How can a small helical protein grip a surface where greasy side chains lie among polar groups and exposed backbone? It must cover the former without stranding the latter, which give up water on binding. Here the target is the molybdopterin synthase sulfur carrier subunit from Nitrososphaerota, and the binder is a 92-residue minibinder.

Target sequence: MNQIKFFGNICNHNDKNNFSVDLANLSINQMLEILNTEYNVEQSILDKNNILIAINNVEISVLNNHDTIINSGDEISIISISHGG

Starting binder: PSEKEVKEQFRKFVELYKMAAKLYSKLPSDEDIEKLLKKAKKLLKEMAKEMKNVSEEVLEYLKTGLKVIKNSFKKLFKDKDPKAVEELDKVV

A model of the two together, with the target as the first chain:
């Protein structure tokens, strides 16, 4: 089971910015697809240019980018860096 | 307002980190690494001054973002320049 935390005015379909989901053994790409299709987070919000993604407070560019595999118990932070207005 | 300014400084810090991550994958010189870490340190000091003047919501957003970026800088350069990484960690 994994914890997702949104920062910077991102939320899921239930207006939650912090929730649990099982993402163990999935890639970041697969996570983003789940967030888009199952949690109704718009694809434009999840665009690579609009967010930082971190696993246990380490940004994924230092890991394996969007091919990074999520492990059970990992905390995932998704941080908006766009000018949401 | 100061919140808009510090958020823009954070975006600049993010862009600097993205450059560092991209440059690191191409085997940068020690001089290039030192330049990036000096710029990162300067931006952190400027942001720390302005963080006193922001709402609690904006402060939490910035603290989280800075924590992520600082941890990521440390992981990128821990083996190449541990002194500079330690100095960056001390700023905020």

All structures and outcomes are computed, so real binding may differ. Every mutation is in the binder, and each mutant is compared with the parent, the best design so far. At the start, binder helices 1 and 3 face the target's strands and loops.

## E8K and V92Q

Problem: Do E8K and V92Q make the binder bind the target better?

Solution: No, predicted binding stays about the same, and the parent is kept. Glu8 in helix 1 only grazes target His83, and Lys8 makes no lasting contact. Loop position 92 has no steady partner as either valine or glutamine.

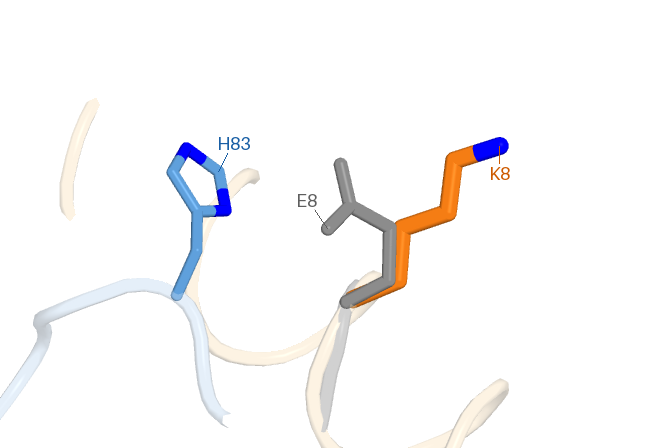
E8K near target His83, with the old side chain gray, the new one orange and target residues blue. Throughout, dashed lines are the polar contacts of just the one model drawn; the text counts only contacts that most of the models share.

## R11M, E57L and K75Y

Problem: Do R11M, E57L and K75Y make this binder stickier?

Solution: No, it is predicted to be about equally sticky, so the parent stays. Met11 trades arginine's hydrogen bond to target His83 for added packing on target Ile81. Leu57 loses a faint touch on target Asn9, while Tyr75 extends lysine's contacts with target Val58 and Val62 to Leu63. Gains and losses may cancel.

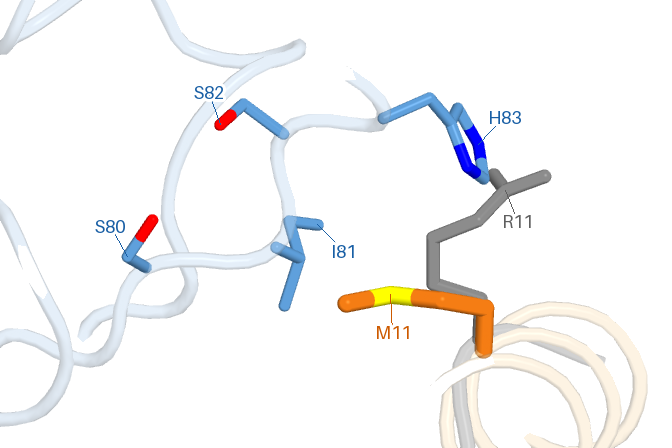
R11M with target Ser80, Ile81, Ser82 and His83.

## A21V

Problem: A21V would impair recognition of the target. True?

Solution: Not true; predicted recognition improves, and this mutant becomes the parent. Ala21 in helix 1 hardly reaches target Ser61, whereas valine rests against it. Binder Ser72 and Lys75 also gain packing on target Val62 and Leu63, respectively. The larger side chain probably fills a small gap beside this loop.

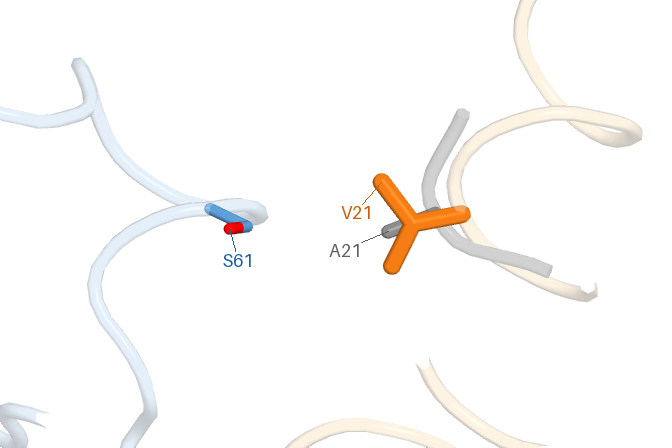
A21V with target Ser61.

## R11Y and Y61D

Problem: Do R11Y and Y61D undermine what the parent does well?

Solution: Yes, predicted binding falls, and both are dropped. Tyr11 loses the hydrogen bond to target His83 but gains packing on Ile81 and Ser82 and a bond to the latter's backbone. In helix 3, Tyr61 covers target Phe7, Gly8 and Ile79 and bonds to the Ser80 backbone; Asp61 packs only on Phe7 and bonds to the Gly8 backbone. A short, charged group plausibly suits this greasy patch poorly, though either mutation could be responsible.

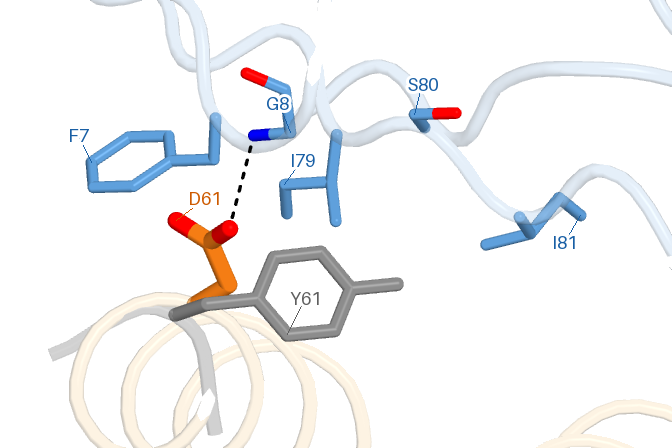
Y61D with target Phe7, Gly8, Ile79, Ser80 and Ile81.

## E60Q

Problem: What does E60Q do to binding?

Solution: It leaves predicted binding essentially unchanged and is not kept. Glu60 in helix 3 leans on target Phe7, while glutamine has no stable contact. Neither that contact nor the negative charge seems to matter much.

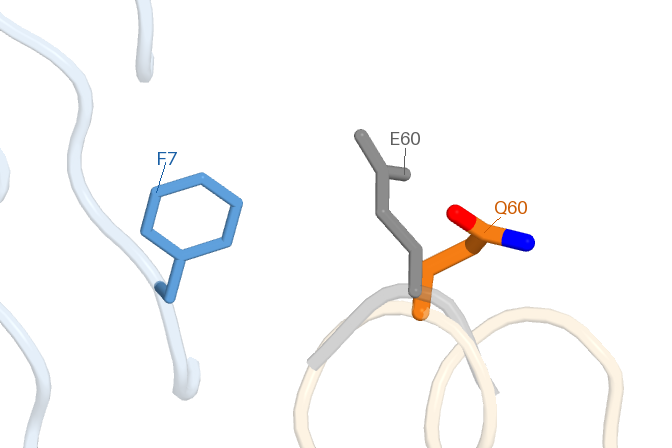
E60Q with target Phe7.

## N71L

Problem: Does N71L make the binder bind better?

Solution: No, computed binding is much the same, and the parent stands. Asn71 in helix 3 hydrogen-bonds to the backbone of target Asn57. Leucine cannot do this, but lies against target Asn57 and Val58, apparently an even exchange of a polar bond for packing.

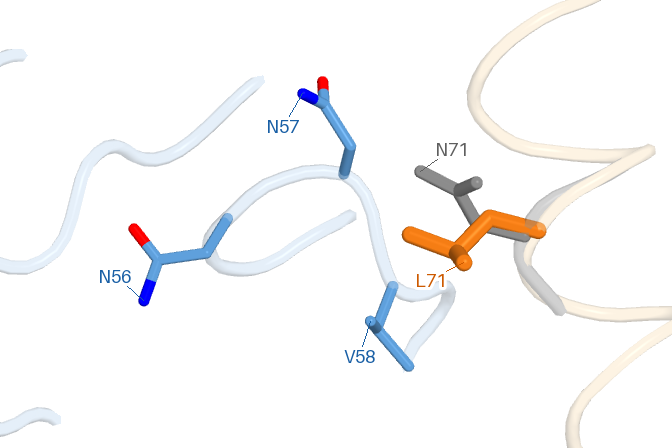
N71L with target Asn56, Asn57 and Val58.

## R11K

Problem: Does R11K make the binder stickier?

Solution: No, predicted stickiness holds level, so arginine stays. Lysine keeps the charge but loses the hydrogen bond and packing with target His83, merely brushing Ile81 and Gly84. Arginine's hold on that histidine appears dispensable.

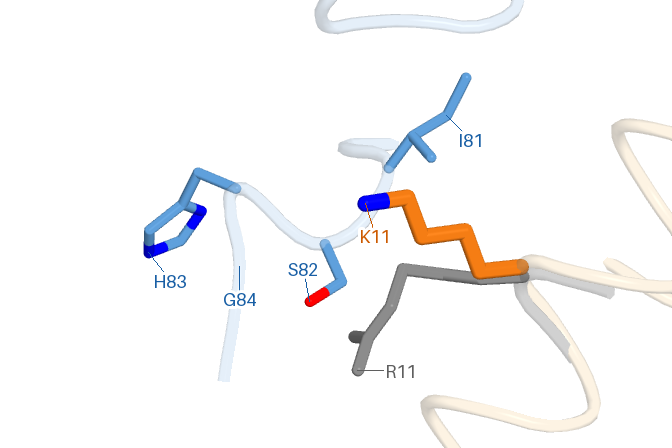
R11K with target Ile81, Ser82, His83 and Gly84.

## Y17N and S72Y

Problem: Y17N with S72Y would impair recognition. True?

Solution: True; predicted recognition is far worse, and the mutant is discarded. In the parent, Tyr17 hydrogen-bonds to target Glu59, Ser72 bonds to that residue's backbone, and both pack on target Val62. The mutant has no reliable pose, so its contacts cannot be read. Removing one ring may leave a hollow, and adding the other may crowd the target's loop.

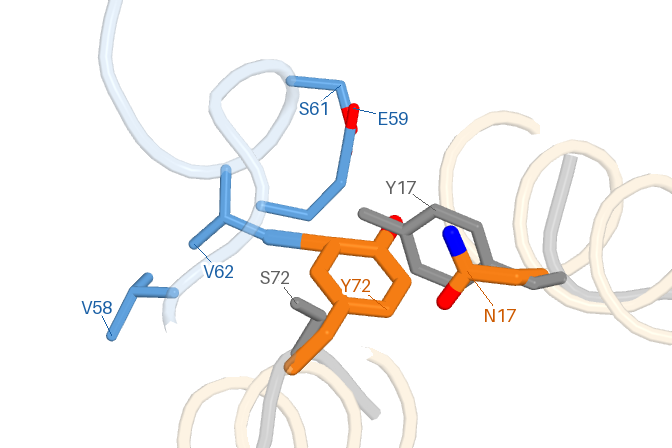
S72Y and Y17N with target Val58, Glu59, Ser61 and Val62.

## Y61F

Problem: Does Y61F undermine the parent's hold on the target?

Solution: No, it keeps pace in the prediction, without replacing the parent. Phenylalanine loses the hydrogen bond to the backbone of target Ser80 but still covers Phe7, Gly8 and Ile79. This suggests that the ring matters more than its hydroxyl.

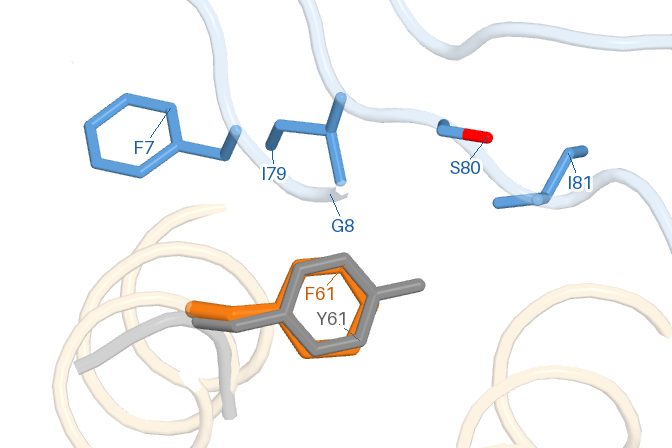
Y61F with target Phe7, Gly8, Ile79, Ser80 and Ile81.

## R11Y and V68Q

Problem: What do R11Y and V68Q do to binding?

Solution: They impair predicted binding and are set aside. Tyr11 again spreads over target Ile81, Ser82 and His83. Val68 in helix 3 nestles among target Ala54, Asn57, Glu59 and Ile79; glutamine bonds to target Ser77 but loses Glu59 and Ile79. A long polar side chain may fit badly here, but R11Y is never tested alone and could share the blame.

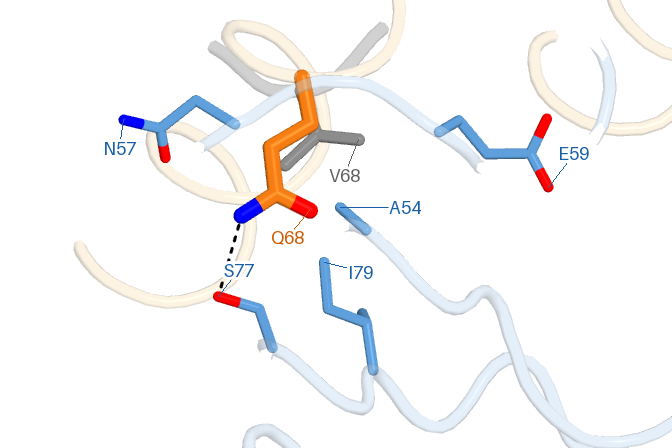
V68Q with target Ala54, Asn57, Glu59, Ser77 and Ile79.

## K7L, D32Q and E46K

Problem: Do K7L, D32Q and E46K make the binder bind better?

Solution: Yes, predicted binding goes up, and all three pass into the new parent. Position 7 in helix 1 and positions 32 and 46 in helix 2 make no steady target contact before or after, so the contacts do not explain the gain.

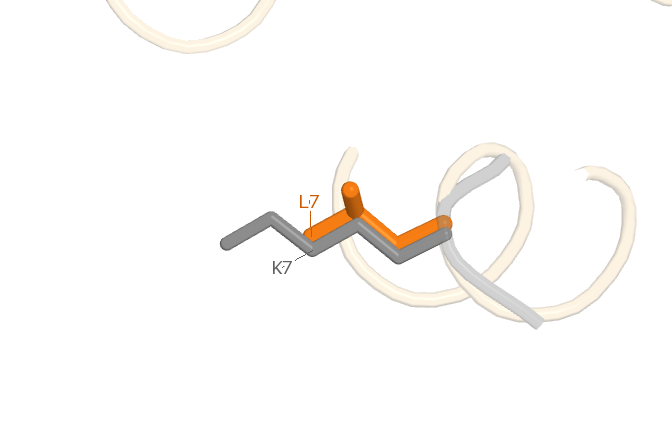
K7L, with no target residue near enough to draw.

## R11E and L76F

Problem: Do R11E and L76F make the binder stickier?

Solution: Yes, it is predicted to be stickier and becomes the parent. Glu11 lets go of target His83, and Phe76 in helix 3 only skims target Val62, on which leucine packs.

The gain more likely comes from a shift in pose, which neither mutation can claim alone. In helix 1, Val14 leaves target Leu52 and Tyr17 leaves target Glu59. Helix 2 now engages: Gln32 packs on target Val62 and bonds to the Leu63 backbone, while Lys35 meets target Ser61.

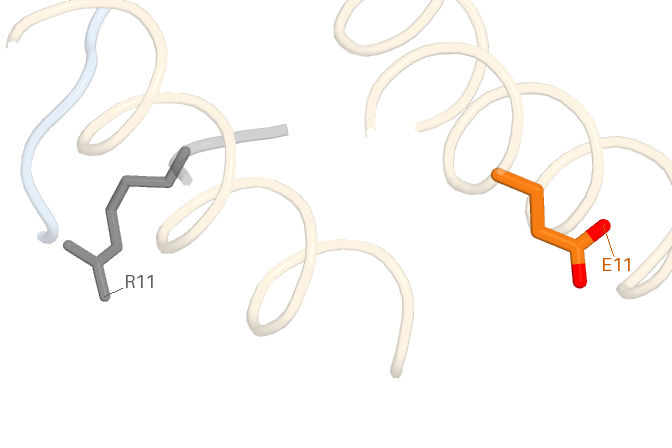
R11E, with the old binder laid onto the new pose and no target residue near enough to draw.

## Q32F and V68A

Problem: Q32F with V68A would impair recognition. True?

Solution: True; predicted recognition weakens, and the parent remains. Phe32 cannot make glutamine's hydrogen bond to the backbone of target Leu63, and moves from Val62 to Asn65. Ala68 scarcely reaches the target residues that surround valine. Either loss could matter, although both mutants altering Val68 fare worse, consistent with a need for a snug nonpolar fit.

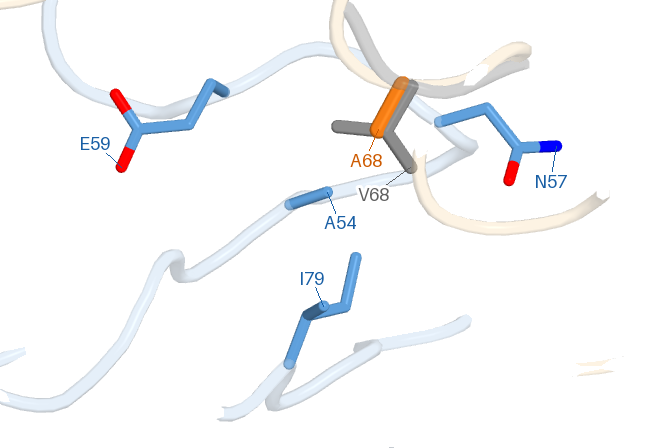
V68A with target Ala54, Asn57, Glu59 and Ile79.

## K35A, K42R and K46R

Problem: Do K35A, K42R and K46R undermine the parent's grip?

Solution: No, predicted binding keeps pace, and the parent is retained. Along helix 2, Ala35 loses lysine's hydrogen bond to target Asn65 and most of its contact with Ser61. Arg42 preserves the bond to the backbone of target Asn49. Arg46 keeps the bonds to target Ser80 and the Ser82 backbone, adding the Gly8 backbone. Both still pack on target Ile81, so either long basic side chain seems to serve.

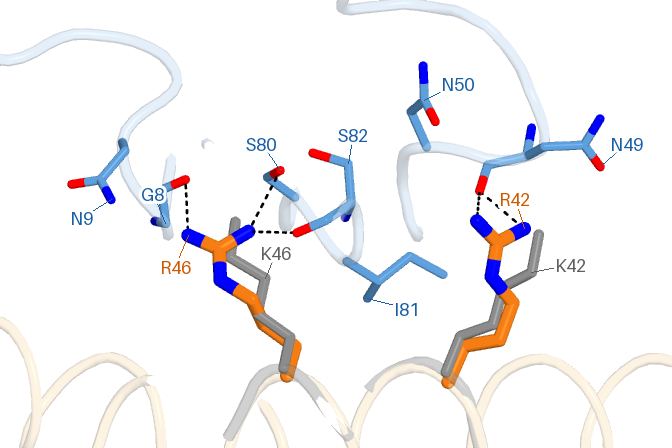
K46R and K42R with target Gly8, Asn9, Asn49, Asn50, Ser80, Ile81 and Ser82.

## K39Y and K49R

Problem: What do K39Y and K49R do to binding?

Solution: They leave computed binding about unchanged and are not adopted. In helix 2, Tyr39 gives up lysine's salt bridge with target Glu59, but still covers Leu52 and Ile81 and bonds to the Lys48 backbone. Arg49 adds a hydrogen bond to target His83, while binder Lys42 loses its bond to target Asn49. The new bonds may offset the lost ones.

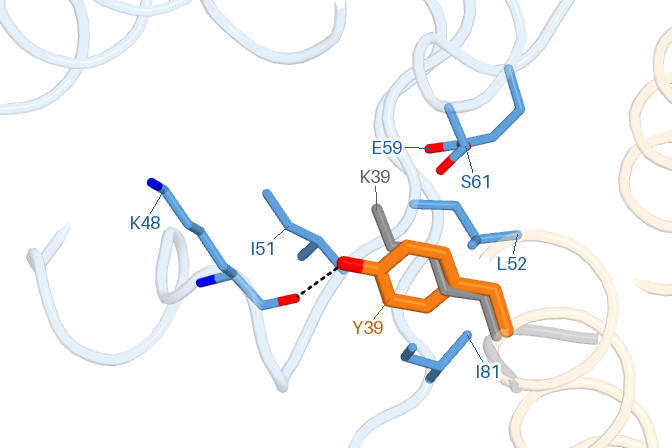
K39Y with target Lys48, Ile51, Leu52, Glu59, Ser61 and Ile81.

## L36Y

Problem: Does L36Y make the binder bind better?

Solution: No, it is predicted to bind worse, so leucine stays. Leu36 in helix 2 lightly touches target Glu59, Ser61 and Val62. Tyrosine packs on Glu59, but binder Gln32 loses target Val62 and Leu63, and binder Lys35 loses target Ser61. The bulky ring probably props this end of the helix away from the loop.

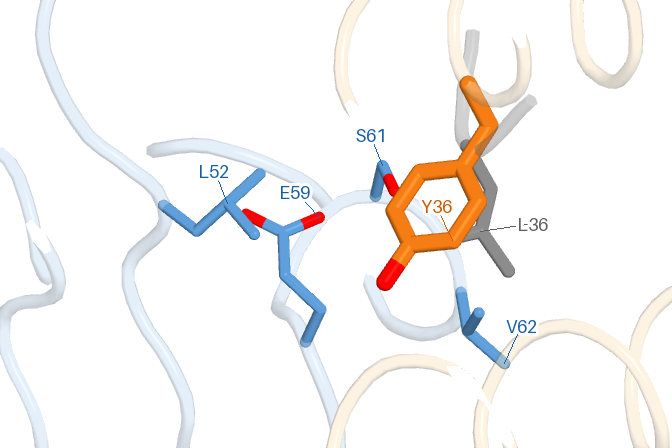
L36Y with target Leu52, Glu59, Ser61 and Val62.

## S25K, F76L and D89L

Problem: Do S25K, F76L and D89L make the binder stickier?

Solution: No, it is predicted to be less sticky, and none is kept. Lys25 in helix 1 just reaches target Asn65, position 89 in helix 4 stays out of contact, and Leu76 packs on target Val62 again. The pose shifts: binder Phe10 and Val14 engage the target, while Gln32 and Lys35 lose contacts. Phe76 may help maintain the parent's pose, though this mutant does not isolate it.

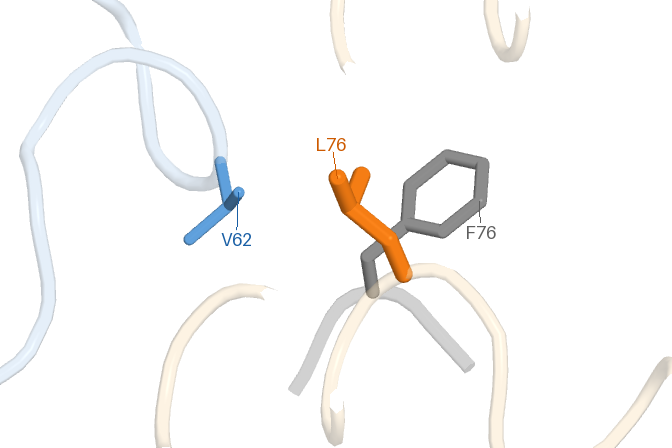
F76L with target Val62.

## K35E, L43I and Y61L

Problem: K35E, L43I and Y61L would impair recognition. True?

Solution: True; modelled recognition declines, and the parent is unchanged. Glu35 stays on target Ser61 but loses the bond to Asn65, and Ile43 packs on target Ile81 as leucine does. Leu61 keeps target Phe7 and Gly8 but loses Ile79 and the Ser80 backbone bond; binder Val68 also loses Ile79. Uncovering Ile79 is a plausible cause, given that phenylalanine covers it and is tolerated, but the other mutations may contribute.

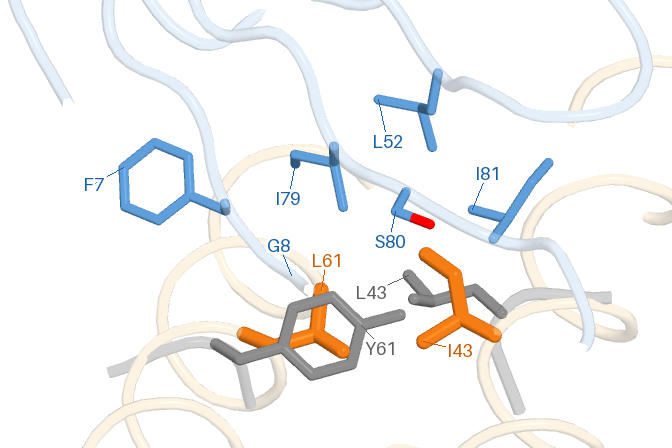
Y61L and L43I with target Phe7, Gly8, Leu52, Ile79, Ser80 and Ile81.

## K39P, I69A and K75R

Problem: Do K39P, I69A and K75R undermine what the parent does well?

Solution: Yes, predicted binding drops sharply, and the mutant is rejected. Pro39 loses target Leu52, Ile81 and the Glu59 salt bridge, and proline tends to disrupt helices. Ala69 also abandons target Leu52, while Arg75 keeps Val58 but loses Val62 and Leu63. The pose shifts, returning helix 1 contacts at the expense of helix 2. The individual effects cannot be separated.

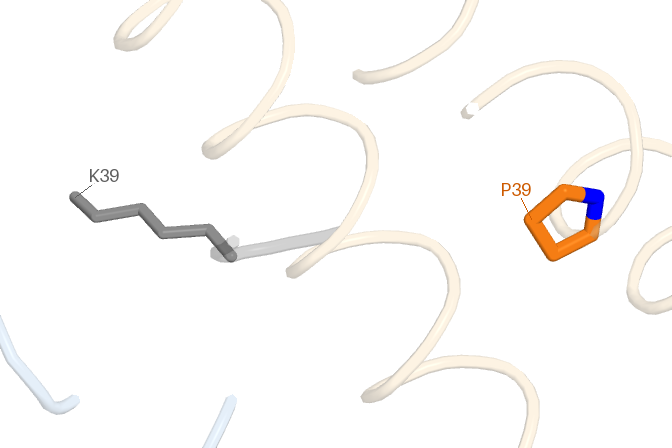
K39P, with the old binder laid onto the new pose and no target residue near enough to draw.

## What this target wants

The best design carries K7L, R11E, A21V, D32Q, E46K and L76F. It has a confidently modelled interface and is predicted to bind far better than the starting binder.

Final binder: PSEKEVLEQFEKFVELYKMAVKLYSKLPSDEQIEKLLKKAKKLLKKMAKEMKNVSEEVLEYLKTGLKVIKNSFKKFFKDKDPKAVEELDKVV

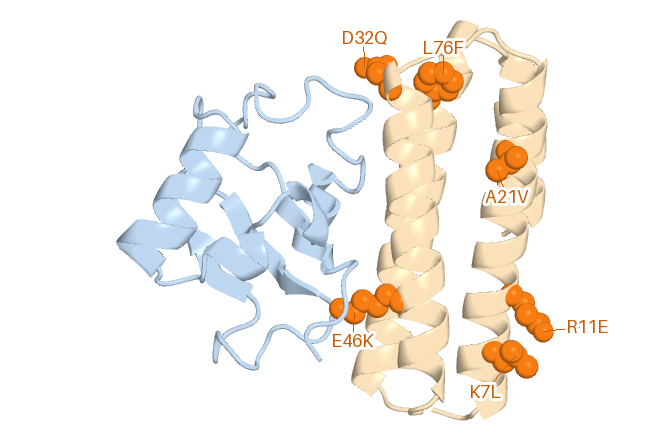
The final complex, with the target pale blue, the binder pale orange and side chains that differ from the start as orange spheres.

The predictions favor an interface carried by binder helices 2 and 3. On helix 3, they favor an aromatic ring at 61 over target Phe7 and Ile79, compact Val68 beside target Ala54, and Ile69 on target Leu52. Small Ser72 bonds to the backbone of target Glu59, and a long side chain at 75 spans target Val58, Val62 and Leu63.

On helix 2, they favor side chains that both pack and hydrogen-bond: Gln32 at target Val62 and Leu63, lysine or tyrosine at 39 over target Leu52 and Ile81, and lysine or arginine at 42 and 46 around target Ile81. Phe76 and Glu11 arrive together with this pose, despite making little or no contact themselves.

The predictions argue against tyrosine at 36. Less certainly, because these mutations come in groups, they disfavor losing the ring at 61, alanine or glutamine at 68, proline at 39, a trimmed Ile69, and Y17N paired with S72Y.